The starting design was a 64-residue minibinder that laid two helices against an MD-2-related lipid-recognition domain-containing protein from Anopheles.

Target sequence: MLPNVWILTIVSVLASVSHPCDASVRITNYTDDYDPKYLDVDLRVRRLDQTTAIDFDLDLKQVLDKNVEYDVRLCKRIAGKYHQMMYTGRQQLCGKELRRSRNLLDRYIASELVKHSNLTTRCPIATGHYEVRNFEIDDRHLMMSVVPSGEFLIEVGVYHRGKEIKMNRWYVTAT

Starting binder sequence: DKERRDKFQSDFLPLLPQFIALEDDIKKNGSSEGKEKELLEIAEKMKTLFKSFVEEEENNPAYQ

A model of the two together, with the target as the first chain:
Amino acid sequence: MLPNVWILTIVSVLASVSHPCDASVRITNYTDDYDPKYLDVDLRVRRLDQTTAIDFDLDLKQVLDKNVEYDVRLCKRIAGKYHQMMYTGRQQLCGKELRRSRNLLDRYIASELVKHSNLTTRCPIATGHYEVRNFEIDDRHLMMSVVPSGEFLIEVGVYHRGKEIKMNRWYVTAT
Amino acid sequence: DKERRDKFQSDFLPLLPQFIALEDDIKKNGSSEGKEKELLEIAEKMKTLFKSFVEEEENNPAYQ
């Protein structure tokens, strides 16, 4: 499973069907730590009236061969400190044929990626420019009511040949 | 601890595709009272599972 793509896709789908609720989920902060020998990143998060829009530019400086992995951690703030609640383990990024998957969710994720990005799981990933454009999240979508109140941290790591080359952190407040 | 997290994942994660599929159906084929009720029931199941899981993690002795 590609959890960060999955999360982005799910929120995008949910934003297209309006079922407002009292609960909300808001990105309150984010960081993007990366190895500048591998890539440069410009990540922009815009607060619109009832949505959050994400734009992302990545310039890849080194080819990423078949040894590309990622992982996702979900943490919750408890007594002032973030504690890991869920962890996917390291997953291979390369060769995920989402468009041709037998899993309906995977095919849906692939469709959303094409709408908003030129991201790929086909390795080797060539040097060049990769982008996400106007990926909108509806803070008050019905699915947001599923998230218990609290402060959460989502960490997304990317690894090449075992070395961490990128670490995204997303700080989220659910009410 | 691992067993509880595995159980949560096995109970929670299958509901996501069901929710997404039903929302896609509503978008493409139109809403009905039955579809809307089912969507809310799936959301409520997911909410209950997630809330219980978080509460159990907050009471974990390792954090106290």

The binder's Phe19, Leu39, Leu40 and Ala43 gathered around target Leu142, while its Phe12, Met46, Lys47 and Phe50 covered target Val146. Further along, binder Phe53 lay on the strand carrying target Met85 and Met86, and binder Glu58 formed a salt bridge with target Lys76. All structures and binding effects here were computed, not observed. Each step mutated the reference, meaning the best binder up to that point.

Step 1, p.Lys27Leu, replaced a first-helix lysine that grazed target Val17. With this mutation, predicted affinity held steady. Leucine only brushed target Ser16 and Val17, probably too lightly to matter, and was not kept.

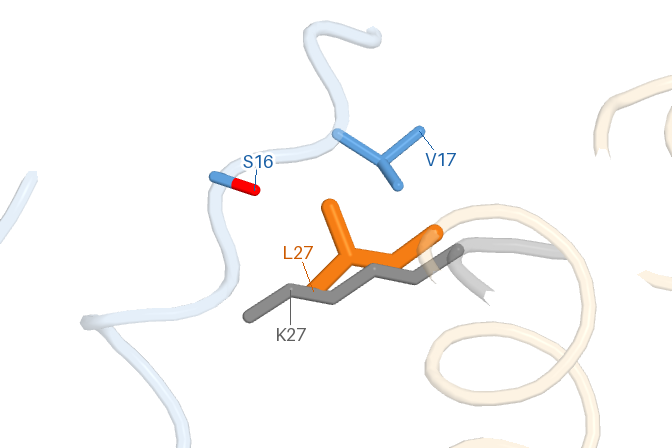
p.Lys27Leu beside target Ser16 and Val17, with the old side chain gray, the new one orange and target residues blue. In every panel, a dashed line is a polar contact in that particular model; the text goes by what most predictions agree on, which may be fewer bonds.

Step 2 paired p.Gln9Ala with p.Glu57Gln, where the original residues rested on target Met86 and Met85, respectively. The bottom line was unchanged predicted binding, and the reference stayed. Ala9 lost steady contact while Gln57 still met target Met85, suggesting that neither the Gln9 side chain nor the Glu57 charge was essential here.

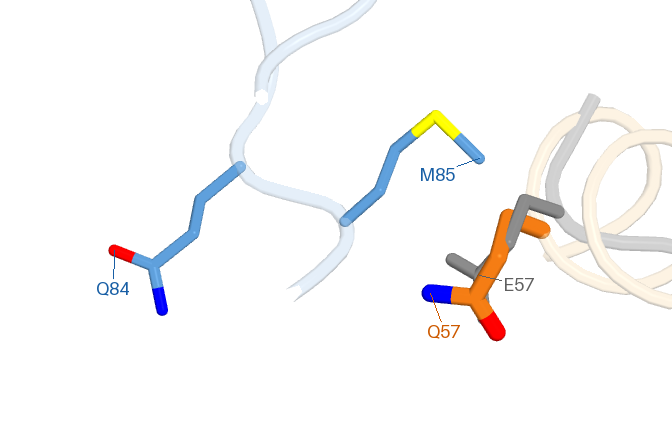
p.Glu57Gln with target Gln84 and Met85.

Step 3 combined p.Phe12Ile and p.Glu58Arg. Phe12 had covered target Val146, and Glu58 had paired with target Lys76 beside Ile78. Binding was expected to decrease relative to the reference. The variant could not be placed reliably; arginine facing a lysine, or the loss of aromatic packing, may have been responsible.

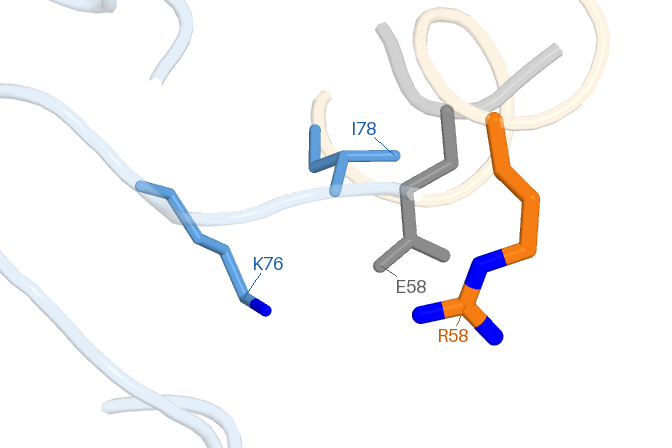
p.Glu58Arg with target Lys76 and Ile78.

Step 4 introduced p.Pro17Ala and p.Tyr63Asn. Pro17 had skimmed target Leu105, while Tyr63, in the terminal loop, lay against target Ile78 and His83 and hydrogen-bonded to the Gln84 backbone. Applied to the reference, the pair favored predicted binding and was carried forward. Ala17 brushed target Leu104, and Asn63 retained only target His83. Contacts did not explain the gain, though removing a proline may have steadied the first helix.

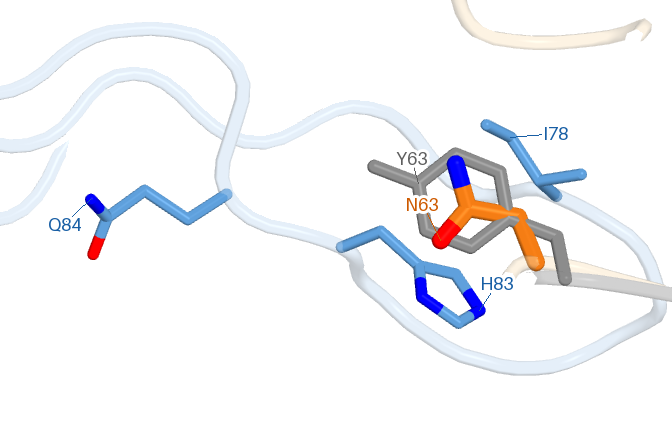
p.Tyr63Asn with target Ile78, His83 and Gln84.

Step 5 made p.Leu13Glu and p.Phe53Trp. Leu13 had grazed target Leu2, and Phe53 had covered target Met85 and Met86. The variant was predicted to bind worse. Trp53 additionally reached target Leu74, and Glu13 brushed target Met1, Leu2, Val5 and Leu105. A charge among nonpolar groups, or an oversized ring, could have outweighed the added packing.

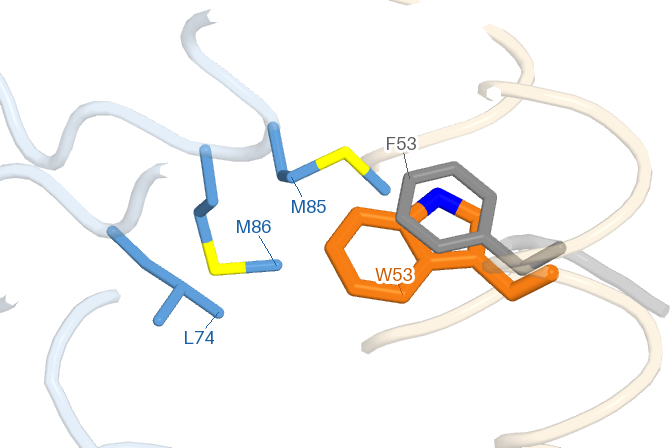
p.Phe53Trp with target Leu74, Met85 and Met86.

Step 6 brought p.Glu23Asp and p.Val54Pro. Glu23 had hydrogen-bonded to target His141, and Val54 had sat against target Lys76, Met85 and Pro148. With these mutations, computed affinity fell sharply, and no dependable binding mode emerged. Aspartate may have been too short for the hydrogen bond, and proline may have distorted the second helix.

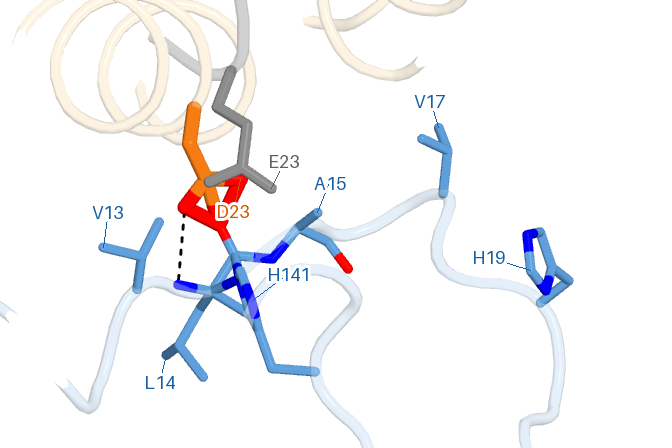
p.Glu23Asp with nearby target residues, including Leu14, His19 and His141.

Step 7 joined p.Ala43Tyr to p.Met46Ala. Ala43 had faced target Leu142, and Met46 had touched target Met143 and Val146. The net result was much poorer predicted binding. The binder's placement became uncertain, perhaps because tyrosine crowded a tight spot while alanine left a hollow next to it.

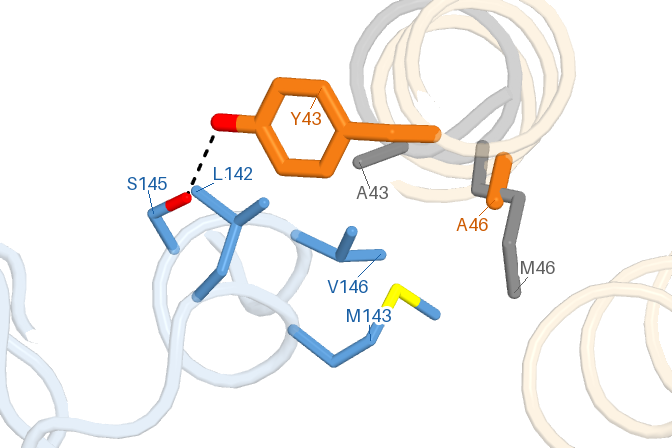
p.Ala43Tyr and p.Met46Ala with target Leu142, Met143, Ser145 and Val146.

Step 8 combined p.Lys27Leu with p.Leu40Tyr. In this reference, Lys27 lay near the like charge of target Lys115, and Leu40 touched target Leu142. Binding was expected to increase, and both mutations were kept. Tyr40 stayed on target Leu142, Leu27 made no lasting contact, and binder Glu23 gained contact with target Leu14. The earlier neutral result for p.Lys27Leu pointed toward the broader tyrosine ring, although relief of repulsion could also have helped in this background.

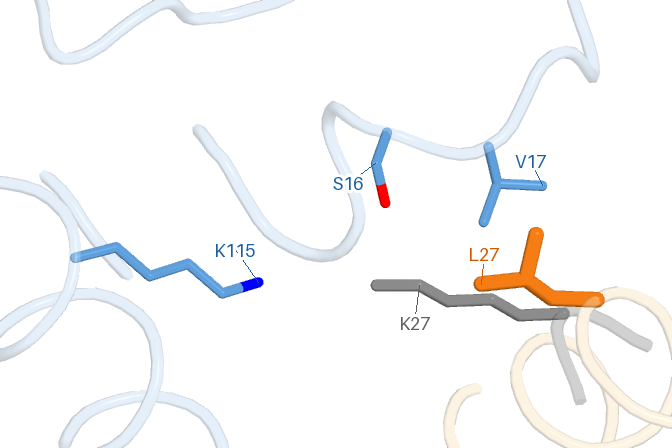
p.Lys27Leu with target Ser16, Val17 and Lys115.

Step 9 made p.Ala43Glu and p.Glu58Ala, replacing the alanine against target Leu142 and the partner of target Lys76. Applied together, they strongly disfavored predicted binding. No reliable complex was obtained, plausibly because a charge entered a hydrophobic patch just as the salt bridge was removed.

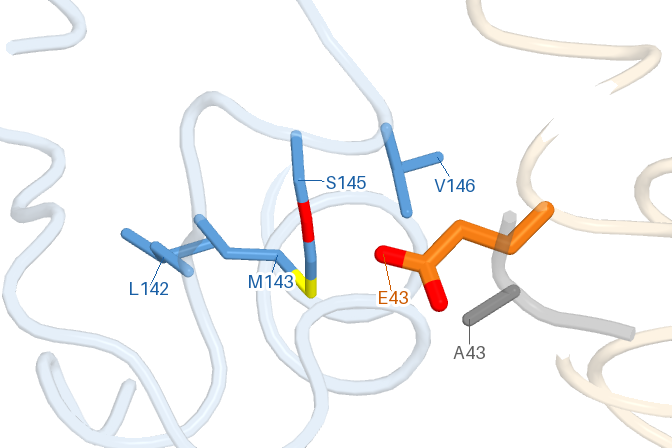
p.Ala43Glu with target Leu142, Met143, Ser145 and Val146.

Step 10, p.Leu16Ala, shortened a side chain lying against target Leu105 and Met143. The variant was predicted to bind about equally and was not adopted. Ala16 merely grazed target Leu104, and binder Phe19 and Glu23 left target Leu14, so the lost contacts appeared dispensable.

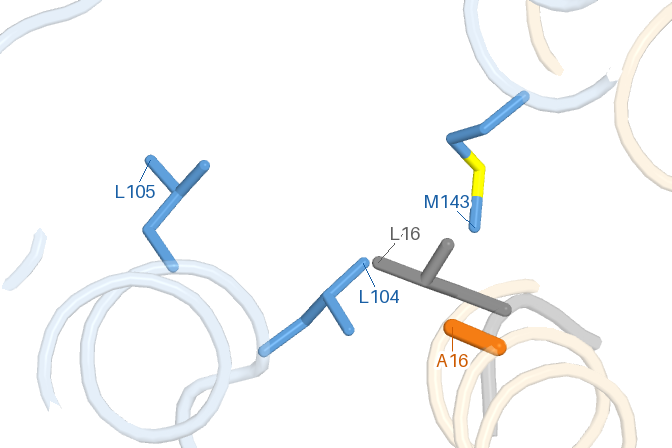
p.Leu16Ala with target Leu104, Leu105 and Met143.

Step 11, p.Pro14Thr, changed a first-helix residue that had no persistent target contact. Through this mutation, predicted affinity rose, giving a new reference. Thr14 also stayed clear of the target, but binder Gln9 gained a hydrogen bond to the target's Tyr87 backbone, Phe12 reached target Met86, and Phe50 reached target Phe152. Contacts with target Leu14 and a hydrogen bond to target His19 disappeared. Restoring a backbone NH probably let the helix settle more favorably.

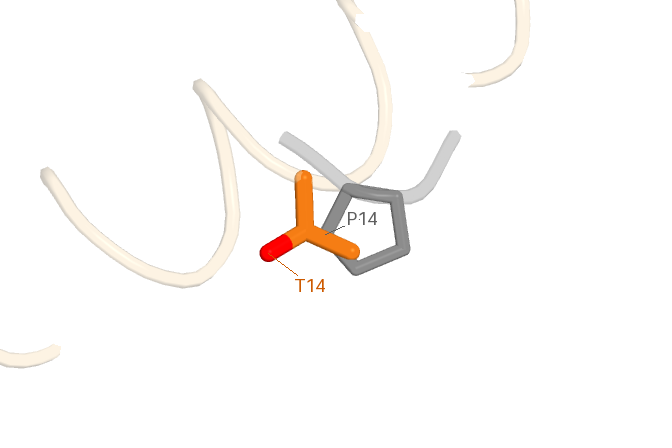
p.Pro14Thr, with no target residue near enough to be drawn.

Step 12 paired p.Glu3Ser with p.Asn63Phe. Glu3 had no regular partner on the target, whereas Asn63 touched and hydrogen-bonded to target His83. The bottom line was poorer predicted binding. Ser3 remained unengaged, and Phe63 lay against target Ile78 and His83. The ring may not have repaid the lost hydrogen bond, though the mutations were not separated.

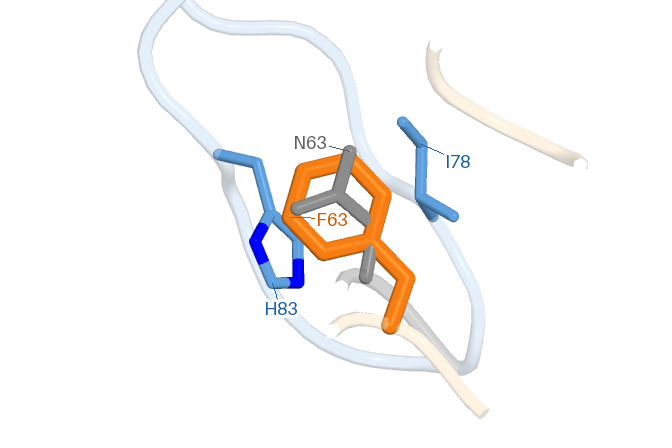
p.Asn63Phe with target Ile78 and His83.

Step 13 introduced p.Ala21Asn and p.Lys47Ile at residues touching target Leu104 and Val146, respectively. Binding was expected to decrease greatly. Both contacts persisted and Ile47 added target Ser145, so contacts offered little explanation. Both new residues suit helices less well than those they replaced, which may have contributed.

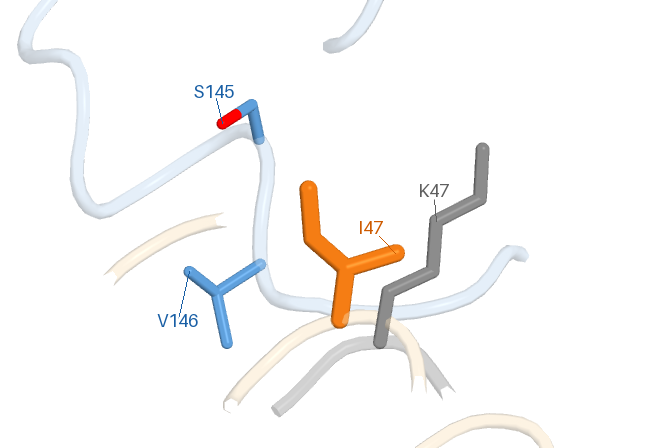
p.Lys47Ile with target Ser145 and Val146.

Step 14 combined p.Phe50Met and p.Asn63Tyr. Phe50 had nestled among target Met85, Val146, Val147, Pro148 and Phe152, and Asn63 had hydrogen-bonded to target His83. Applied to the reference, the pair heavily disfavored modelled binding. Met50 held only target Pro148, while Tyr63 recovered its starting contacts. Poorer filling of the hydrophobic site seemed a likely cause, although tyrosine may have shared the cost.

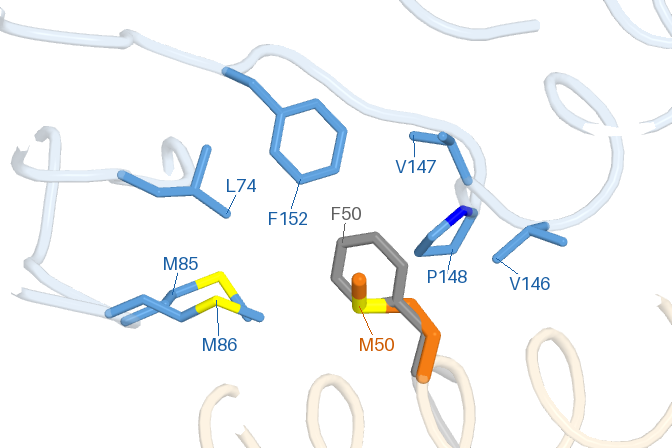
p.Phe50Met with nearby target residues, including Met85, Val146, Val147, Pro148 and Phe152.

Step 15, p.Arg5Ile, replaced a first-helix arginine that skimmed target Gln84 and Met85. The variant was predicted to bind far worse. Ile5 met target Met86, and its helix gained contacts with target Thr9 and Leu105, but the interactions acquired with p.Pro14Thr vanished. The new hydrophobic contact may have drawn the helix into a poorer position.

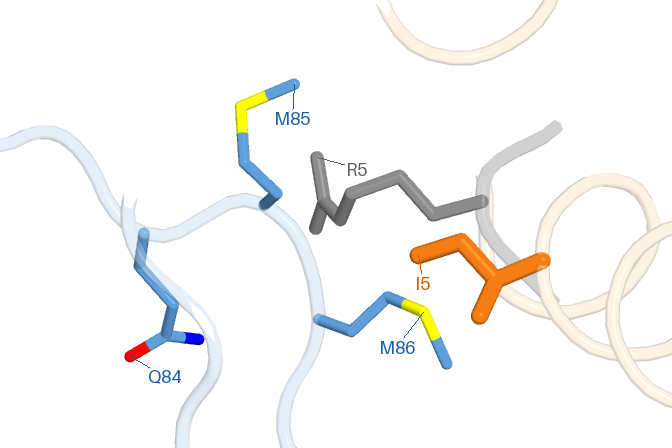
p.Arg5Ile with target Gln84, Met85 and Met86.

Step 16 made p.Gln9Tyr and p.Phe50Val. Gln9 had engaged target Met86 and the Tyr87 backbone, and Phe50 had filled the site between target Met85 and Val146. With these mutations, computed affinity fell steeply. The binder shifted: Tyr9 met target Met1, Val50 kept only target Val146 and Pro148, and binder Phe12 left target Met86 and Val146. Valine was probably too small an anchor, though tyrosine could also have driven the shift.

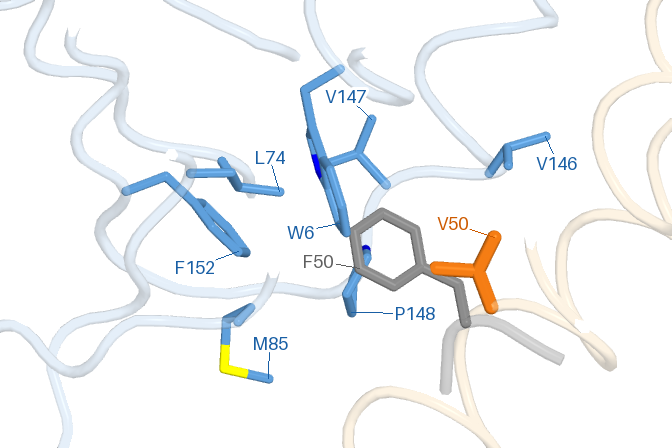
p.Phe50Val with nearby target residues, including Met85, Val146, Pro148 and Phe152.

Step 17, p.Glu57Arg, reversed a second-helix charge in light contact with target Ile78 and Met85. The upshot was much poorer predicted binding. Arg57 settled on target Met85 and the first helix gained some contacts, but binder Gln9 lost its hydrogen bond and Asn63 left target His83. Since glutamine had been tolerated here, the trouble probably lay in arginine's length or positive charge.

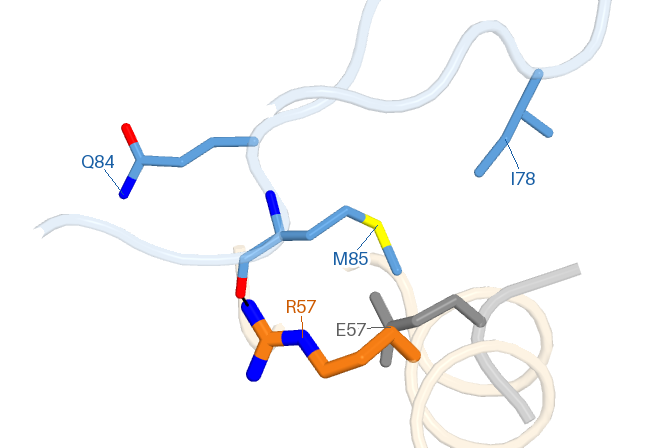
p.Glu57Arg with target Ile78, Gln84 and Met85.

Step 18 combined p.Gln9Met and p.Phe19Ile. Gln9 had contacted target Met86 and Tyr87, and Phe19 had spanned target His141, Leu142 and Met143. Binding was expected to drop far below that of the reference. No trustworthy placement emerged, perhaps because methionine could not supply the hydrogen bond and isoleucine could not match the ring's coverage.

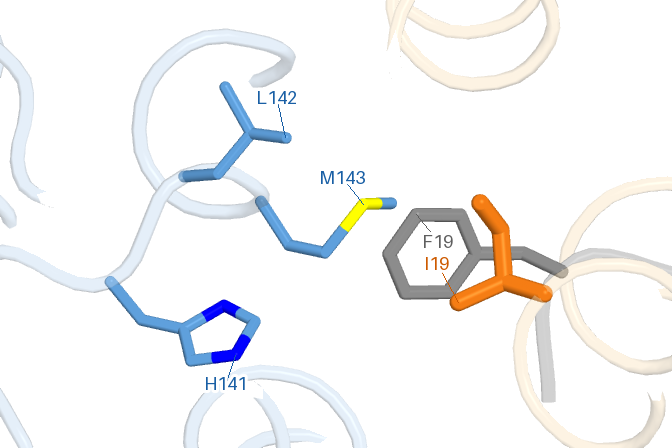
p.Phe19Ile with target His141, Leu142 and Met143.

The best design overall was the reference established in step 11, carrying p.Pro14Thr, p.Pro17Ala, p.Lys27Leu, p.Leu40Tyr and p.Tyr63Asn. It was predicted to bind far better than the start, with a confidently modelled interface.

Final binder sequence: DKERRDKFQSDFLTLLAQFIALEDDILKNGSSEGKEKELYEIAEKMKTLFKSFVEEEENNPANQ

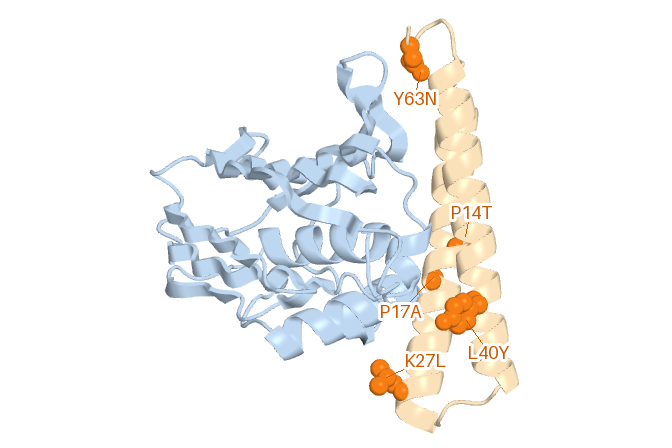
The final complex, with the target pale blue, the binder pale orange and side chains differing from the start as orange spheres.

Overall, the predictions favored proline-free helices presenting a hydrophobic face. Binder Phe50 filled the site around target Val146 and Phe152, Phe12 and Phe53 covered target Met86 and Met85, and Phe19, Tyr40, a small Ala43 and Met46 enclosed target Leu142 and Met143. Polar partners bordered this face: Gln9 for the target's Tyr87 backbone, Glu23 for its His141, Glu58 for its Lys76 and Asn63 for its His83.

Although much of the evidence came from paired mutations, the predictions argued against replacing the binder's rings at 12, 19 or 50 with nonaromatic side chains, adding bulk or charge at 43, removing the acid at 58, or putting an aromatic residue at 63. Isoleucine at 5 and arginine at 57 were each disfavored alone, suggesting that extra packing was worth having only when it preserved the existing fit.